Target, a DUF2141 domain-containing protein from Bacteroidota: MKTTIFTAFLLCTSVMARAQQAKLSINVTNVEPGKGTVILNIYDKKEDFLKKVFLSKTLKADDSNLTFVIELPRKGIYAITVFQDKDDNKKLKQDWFGIPQEPVGYGNNFKPSAKPGFKDCSIRVDRDHVIQTIKLY
Starting binder, a nanobody (single antibody domain): QVQLVETGGGLVQPGGSLKLSCAASGSSVSLYNMGWYRQAPGKQRELVATMYVDGYTTSEDSVKGRFTISRDNAKNTVYLQMNSLKPEDTAVYYCNAALPFPGGRDYWGQGTQVTVSS

In silico complex, binder last:
């Protein structure tokens, strides 16, 4: 009897884990081809926004349009930032006022006038495959 | 927060090889974009190679094909394999850990000397 319950429990947990998984496709546009790399960062908690990346993906800037395909372990709310690191210094260049000097994009194509917030850059990943296009500015 | 210690430098003949190690403590190397920089006497510090959080790597043209950056998360260590060394590779080599977002802080090691001479 315990063996039958244990087997059913294992099957149930596997089905539930897969049902929580999601794929996120981000089409990044307005990339400057031939100039360094494009970095996509994902944050899953407000307190981690612009402090501790949940997941990061990097692609060579080979095309004006790049597609990032991300496997997420669970559906949820995720903030997205994207920037092009043209000189491969791993940092977004900013001027004296903190304004980015390299192309940057945010979830929902949010255009901040100052430092962006978690909520403004967040997308709801509530189905098996979510797609968004983010333009670099 | 993260402390970095470079080892593996030394004197080597032209055409030789060295493997540099950057041991990290206080935080995991997997959370940072990791980099190797070098500074020759009288010159500015220059980027040599980068490993991004997701494992993507880049290297400068002058070392491309000769130097390889790698990471061992279990040992919390980043490496620079340097092959076909030339006298112009002589420099102090520094490990750098950078938070992978705009305006994020970075951290530096103390450096290890590499000297390539006959």

Both chains are numbered sequentially, not by an antibody scheme. All structures and binding effects described here come from computation; none has been measured.

The site on the target joins a strand surface to neighboring loops. The strands offer small polar side chains (Thr37, Ser56, Thr58), greasy ones (Ile39, Phe83, Val104) and acidic Asp85. The loops are highly charged: Lys51, Lys52, Lys90 and Lys91 sit near Asp88 and Glu102. In the starting model, binder CDR2 covers the strands through Tyr52, Val53, Asp54 and Tyr56. CDR3 adds Phe101 against target Leu50 and Lys51, Pro102 against Phe83, and Asp106, which forms a salt bridge with Lys91.

## Variant 1: L31R

Following L31R, a CDR1 mutation, the target is predicted to be bound better than by the starting design, so this variant becomes the running best. The binder's Leu31 has no steady contact with the target. Arg31 reaches the loop and its side chain hydrogen-bonds to the backbone of target Lys51. A plausible reason is that a long polar side chain finds a partner where a greasy one has none.

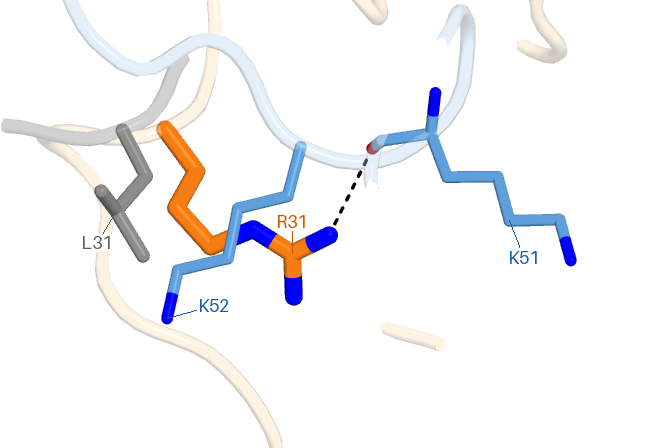
L31R, with the old side chain in gray, the new one in orange and target residues Lys51 and Lys52 in blue. In every panel, a dashed line is a polar contact in that particular model; only those that persist from model to model count as bonds in the text.

## Variant 2: N33H

Assessed with N33H, also in CDR1, the binder is predicted to underperform the running best by a wide margin, and the mutation is dropped. Asn33 rests against target Lys90 and hydrogen-bonds to its backbone. His33 keeps the first contact but loses the hydrogen bond. Elsewhere, binder Thr50 gains a hydrogen bond to the backbone of target Asp88, while binder Asp54 loses its packing against Thr58. The lost bond may matter, but these modest changes don't fully explain so large a drop.

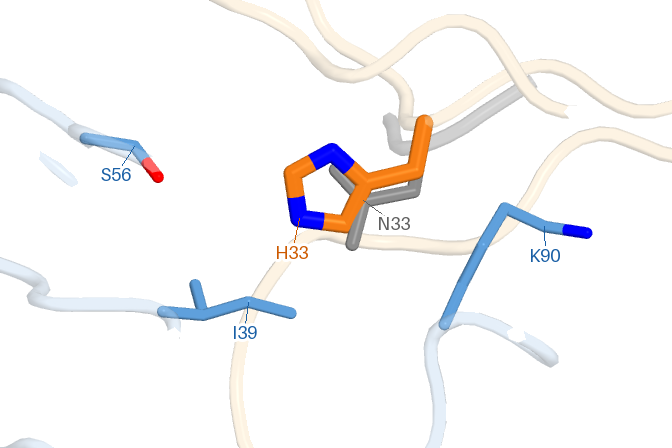
N33H beside target residues Ile39, Ser56 and Lys90.

## Variant 3: T50R and Y52F

On this prediction, T50R and Y52F together make binding stronger, and the pair is carried forward as the new running best. Both lie in CDR2. Thr50 only touches target Lys90, whereas Arg50 forms salt bridges with Asp85 and Asp88, despite sitting near the like-charged Lys90. Phe52 gives up Tyr52's hydrogen bonds to Thr37 and Asp85 but still lies against Thr37, Ile39 and Thr58. The pose shifts, and binder Tyr37 now hydrogen-bonds to the backbone of Asp88. Opposite charges offer a likely reason for Arg50 to help, but this variant alone cannot divide the credit.

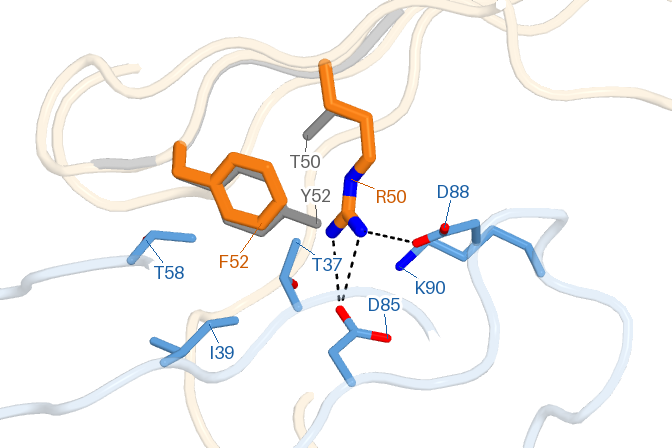
T50R and Y52F, with target residues Asp85, Asp88, Lys90, Thr37, Ile39 and Thr58.

## Variant 4: N33M and P100I

Owing to N33M and P100I, the modelled complex weakens severely, so neither mutation is kept. In the running best, CDR1's Asn33 now makes only slight contact with target Ile39, while CDR3's Pro100 uses its backbone to hydrogen-bond to Asn41. The model places neither Met33 nor Ile100 reliably, so their new contacts can't be read. Losing the Pro100 arrangement might contribute, but the two effects cannot be separated here.

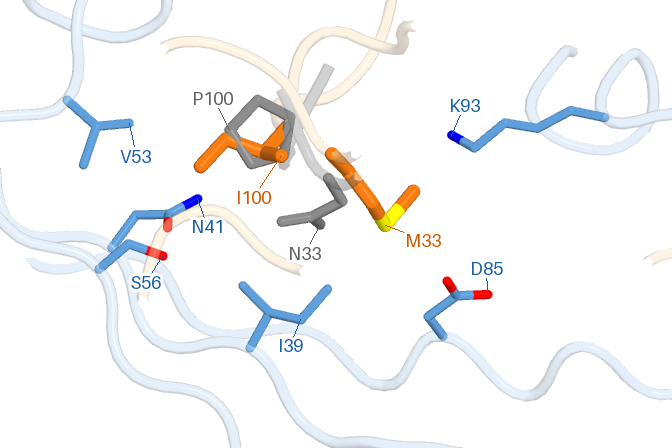
N33M and P100I near target residues Ile39, Asn41, Val53 and Asp85.

## Variant 5: V53L

With V53L in place in CDR2, binding to the target is predicted to be stronger than for the running best, and Leu53 is carried forward. Val53 of the binder sits against target Ser56. The longer Leu53 keeps that contact and also reaches the target's own Val53. Binder Tyr37 gains packing against Asp88 as well. The simplest inference is that a slightly larger greasy side chain covers more of this patch.

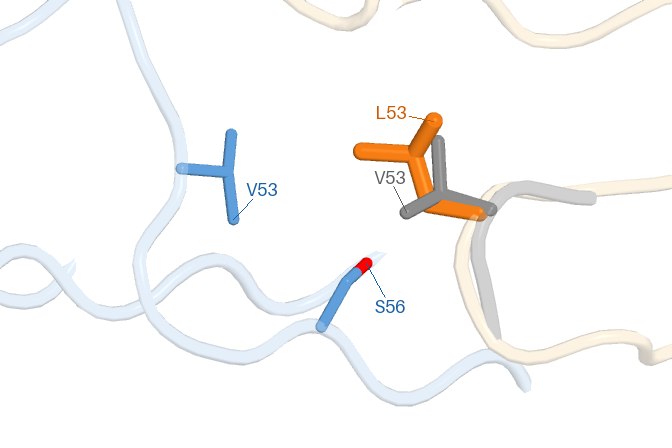
V53L, with target residues Val53 and Ser56.

## Variant 6: P102T

Following P102T, in CDR3, the target is predicted to be bound worse than by the running best, which stays unchanged. Pro102 lies against target Phe83 and Val104, and Thr102 touches the same two residues. The one listed loss is farther away, where binder Tyr37 no longer packs against Asp88. Proline's rigidity may suit this loop, though the contacts themselves say little about why.

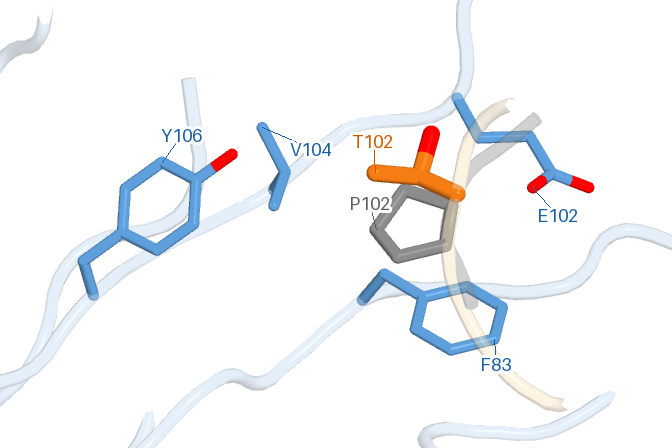
P102T beside target residues Phe83, Glu102, Val104 and Tyr106.

## Variant 7: R50T

Assessed with R50T, which restores the starting residue in CDR2, the binder is predicted to fall far short of the running best, so Arg50 stays. Arg50 forms salt bridges with target Asp85 and Asp88; Thr50 has no steady contact. The pose shifts, and Tyr37 of the binder loses its hydrogen bond to the Asp88 backbone along with its packing on Asp88 and Asn89. An uncharged side chain cannot replace the salt bridges, which probably accounts for much of the loss.

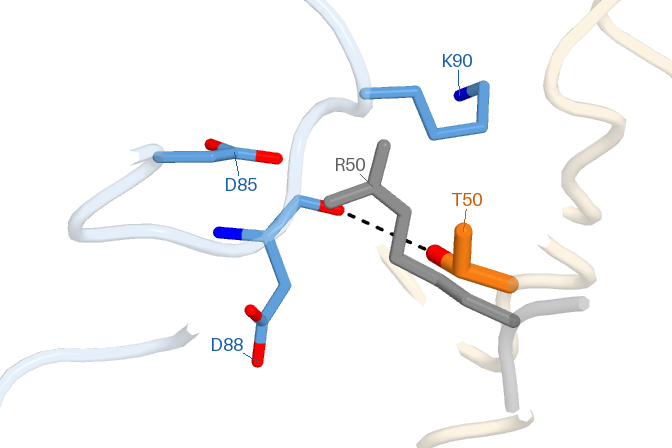
R50T, with target residues Asp85, Asp88 and Lys90.

## Variant 8: P102L and D106R

On this prediction, P102L and D106R, both in CDR3, make binding far weaker, and the running best stands. Leu102 keeps Pro102's contacts with target Phe83 and Val104 and adds Pro100 and Glu102. Asp106, however, forms a salt bridge with Lys90, and Arg106 gives that up for a slight contact with Gln94. Reversing the charge beside a lysine is a likely cause, although the share due to Leu102 remains unknown.

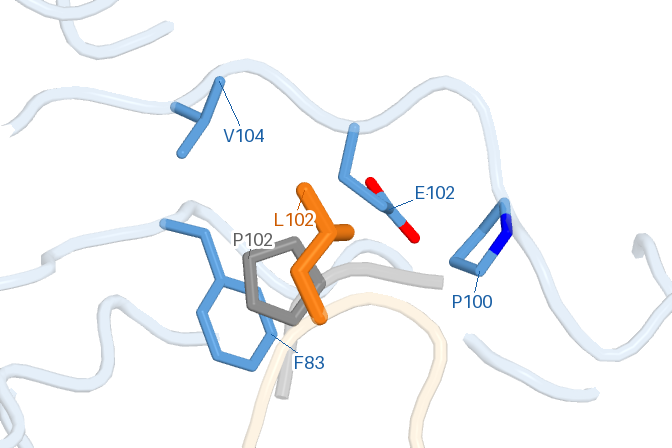
P102L beside target residues Phe83, Pro100, Glu102 and Val104.

## Variant 9: F52Y

Owing to F52Y, which returns CDR2 to its starting residue at this position, the complex is predicted to weaken, and Phe52 is retained. Tyr52 keeps every contact Phe52 has, with target Thr37, Ile39 and Thr58, and adds a hydrogen bond to Thr37. The contacts alone would suggest a gain. Perhaps the extra hydroxyl pays more to leave water than the new bond returns.

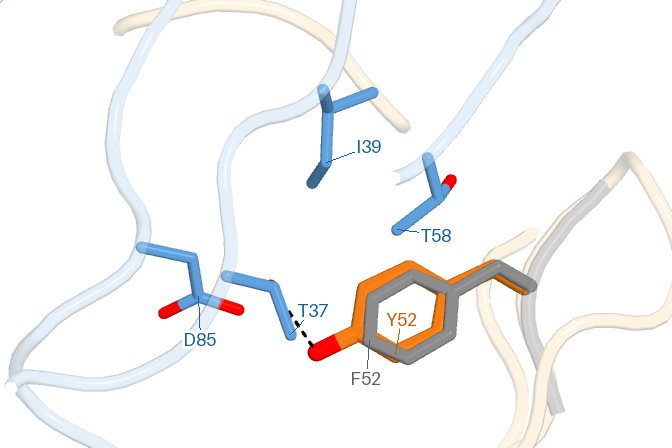
F52Y, with target residues Thr37, Ile39, Thr58 and Asp85.

## Variant 10: F52L

With F52L in place, binding to the target is predicted to be weaker than for the running best, so Phe52 remains in CDR2. Leu52 still rests against target Ile39 and Thr58 but loses Thr37, which binder Tyr56 now touches instead. Binder Tyr37 also loses its contacts with Asp88 and Asn89. Leucine is greasy but lacks an aromatic ring, so it probably covers this strand surface less fully.

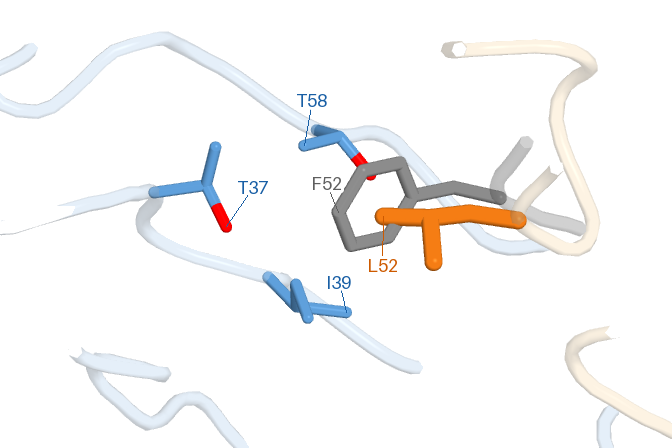
F52L, with target residues Thr37, Ile39 and Thr58.

## Variant 11: R50T and T58K

Following R50T and T58K, the target is predicted to be bound far worse than by the running best, and neither CDR2 mutation is adopted. Arg50's salt bridges with target Asp85 and Asp88 disappear. The binder's Thr58, which only grazes Thr37, becomes Lys58 and forms a new salt bridge with Asp88. The pose shifts and Tyr37 loses its Asp88 and Asn89 contacts. One positive charge meeting one aspartate apparently does not make up for Arg50 meeting two.

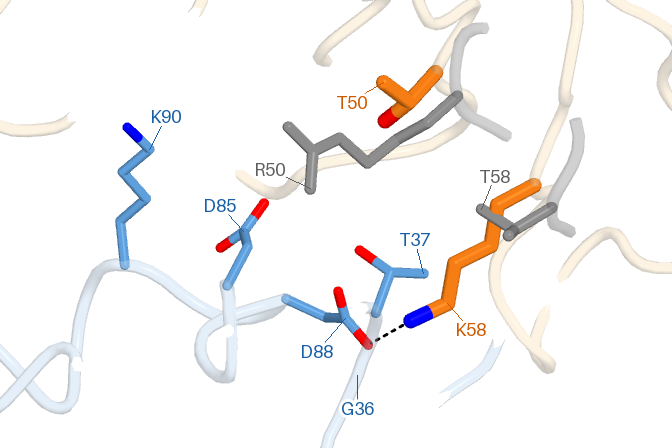
R50T and T58K around target residues Asp85, Asp88, Thr37 and Lys90.

## Variant 12: R50Y and F101L

Assessed with R50Y in CDR2 and F101L in CDR3, the binder is predicted to underperform the running best by a wide margin, and both are set aside. Tyr50 contacts and hydrogen-bonds to target Asn89 but cannot form Arg50's salt bridges. Leu101 keeps Leu50 but loses Phe101's contacts with Tyr43 and Lys51. The pose shifts, and Asp106 pairs with Lys91. Lost charge pairing is a likely factor; the part played by Leu101 is not isolated.

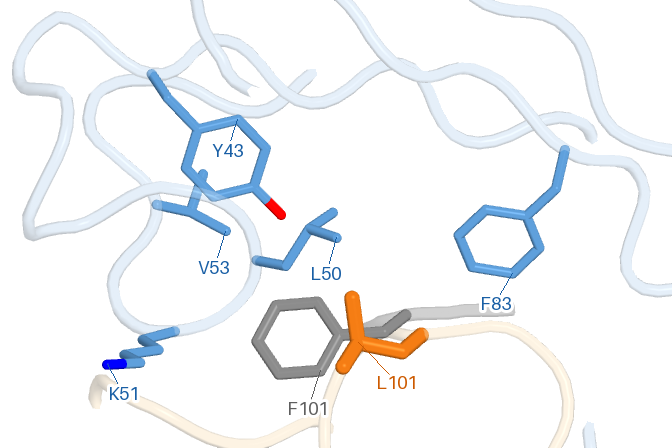
F101L, with target residues Tyr43, Leu50, Lys51, Val53 and Phe83.

## Variant 13: F52Q

On this prediction, F52Q makes binding far weaker, and CDR2 keeps Phe52. Phe52 covers target Thr37, Ile39 and Thr58. The model gives no dependable placement for Gln52, so its contacts are left unread. A polar, non-aromatic side chain is probably a poor substitute beside Ile39.

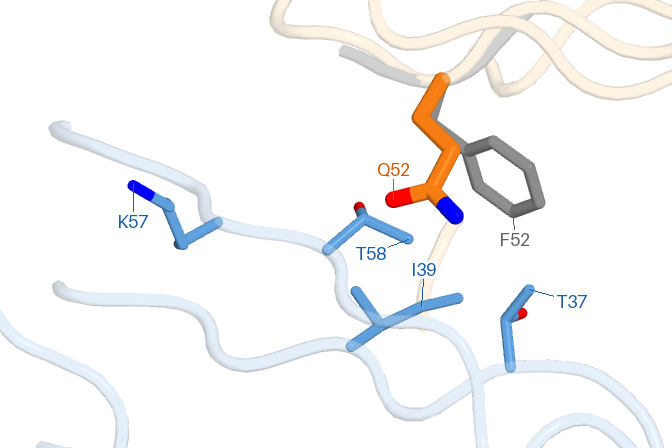
F52Q laid onto the earlier design's pose, with target residues Thr37, Ile39, Lys57 and Thr58.

## Variant 14: R31L and Y56V

Owing to R31L and Y56V, the complex is predicted to weaken, so Arg31 and Tyr56 stay. Leu31 loses the CDR1 hydrogen bond to the backbone of target Lys51. In CDR2, Val56 still touches Thr58, as Tyr56 does, but is smaller and not aromatic. Tyr37 of the binder loses Asp88 and Asn89, and binder Lys64 comes near like-charged Lys60. The lost hydrogen bond is a reasonable suspect, but the pair is not separated.

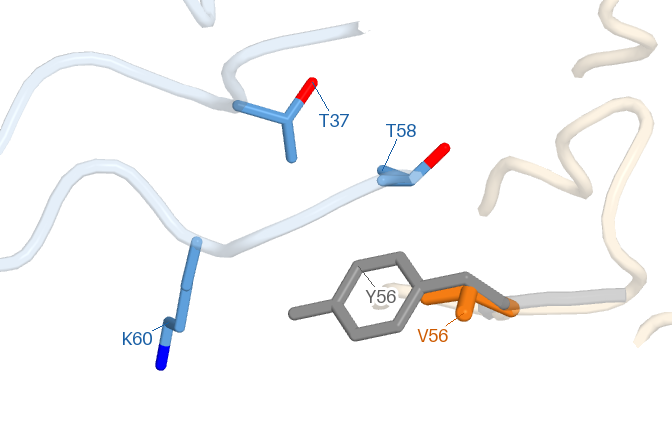
Y56V beside target residues Thr37, Thr58 and Lys60.

## Variant 15: P100L

With P100L in place in CDR3, binding to the target is predicted to be weaker than for the running best, and Pro100 is kept. Its backbone hydrogen bond to target Asn41 is lost, and Leu100 only brushes Phe83 and Asp85. The pose shifts, and Tyr37 again loses Asp88 and Asn89. The flexible leucine may not hold the loop as rigid proline does.

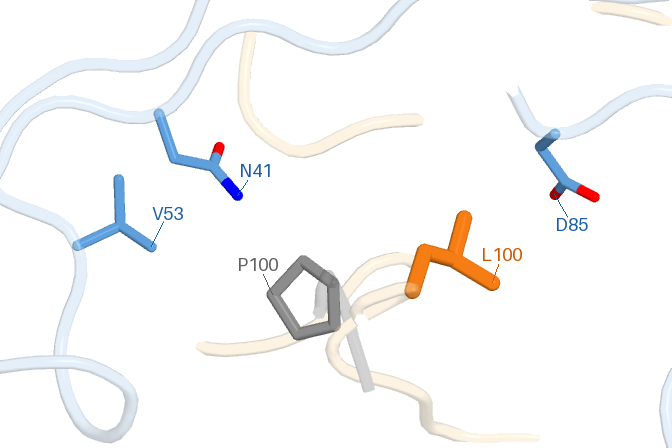
P100L, with target residues Asn41, Val53 and Asp85.

## Variant 16: P102W

Following P102W, the target is predicted to be bound worse than by the running best, so CDR3 keeps Pro102. Trp102 retains contact with target Phe83 and Val104, adds Glu102, and its side chain hydrogen-bonds to the Glu102 backbone. These gains do not explain the result. The loss of proline's rigidity is one possible cost.

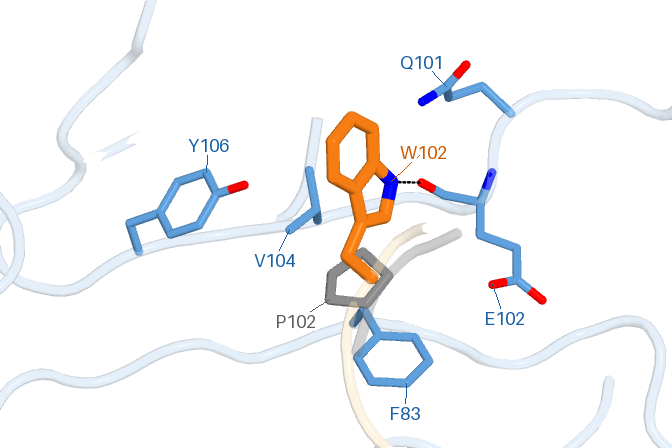
P102W, with target residues Phe83, Glu102, Val104 and Tyr106.

## Variant 17: A98E

Assessed with A98E, in CDR3, the binder is predicted to underperform the running best, and Ala98 remains. Ala98 hardly meets target Lys90. Glu98 forms a salt bridge with Lys91 but sits near like-charged Asp85. Binder Asp106 loses packing against Lys90, and Tyr37 loses Asp88 and Asn89. Repulsion from Asp85 may offset the new salt bridge.

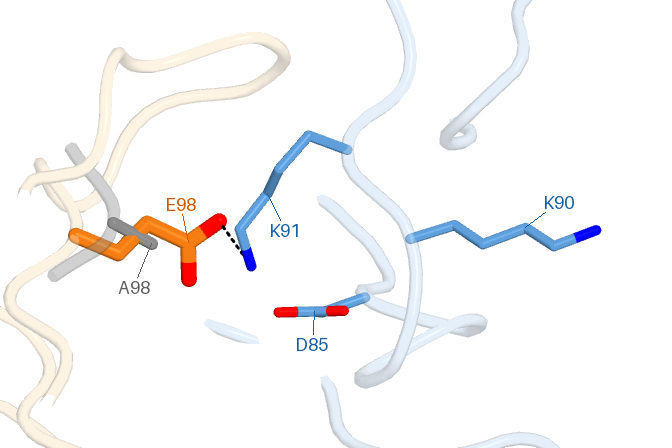
A98E, with target residues Asp85, Lys90 and Lys91.

## The overall best

The overall best is the design reached with V53L. It combines L31R, T50R, Y52F and V53L, and is predicted to bind far better than the starting design.

Final binder: QVQLVETGGGLVQPGGSLKLSCAASGSSVSRYNMGWYRQAPGKQRELVARMFLDGYTTSEDSVKGRFTISRDNAKNTVYLQMNSLKPEDTAVYYCNAALPFPGGRDYWGQGTQVTVSS

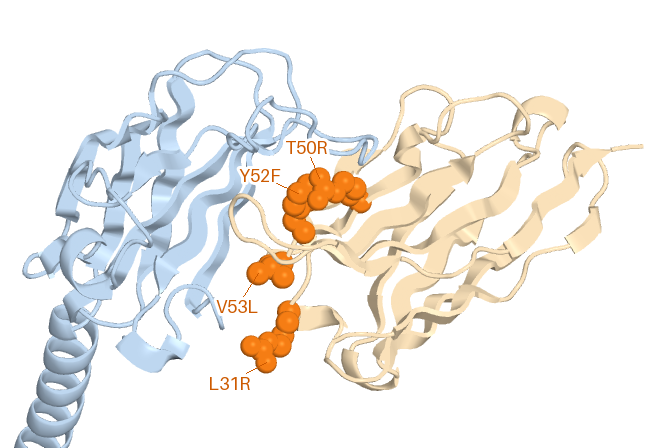
The whole final complex, with the target in pale blue, the binder in pale orange and the side chains that differ from the start as orange spheres.

## What this target wants from a binder

The predictions favor a CDR2 that matches both charge and grease. Position 50 wants arginine, facing target Asp85 and Asp88: every variant without it falls far behind, though only R50T tests the loss alone. Position 52 wants phenylalanine over Thr37, Ile39 and Thr58; tyrosine, leucine and glutamine all do worse. Position 53 gains from leucine over valine.

In CDR1, Arg31 is favored for its hydrogen bond to the Lys51 backbone. Asn33 is best left alone, with histidine the clearest warning. In CDR3, the predictions favor proline at 100 and 102, even over residues that add contacts. Asp106 suits the lysines at 90 and 91, and a positive charge there looks risky, though it was tried only alongside P102L. Phe101 and Tyr56 make useful-looking contacts, but their replacements were never tested alone.

Avoid trading Arg50 for a neutral residue, placing acids near Asp85, or judging a mutation by added contacts alone: F52Y, P102W and A98E each gain a bond and are still predicted to bind worse.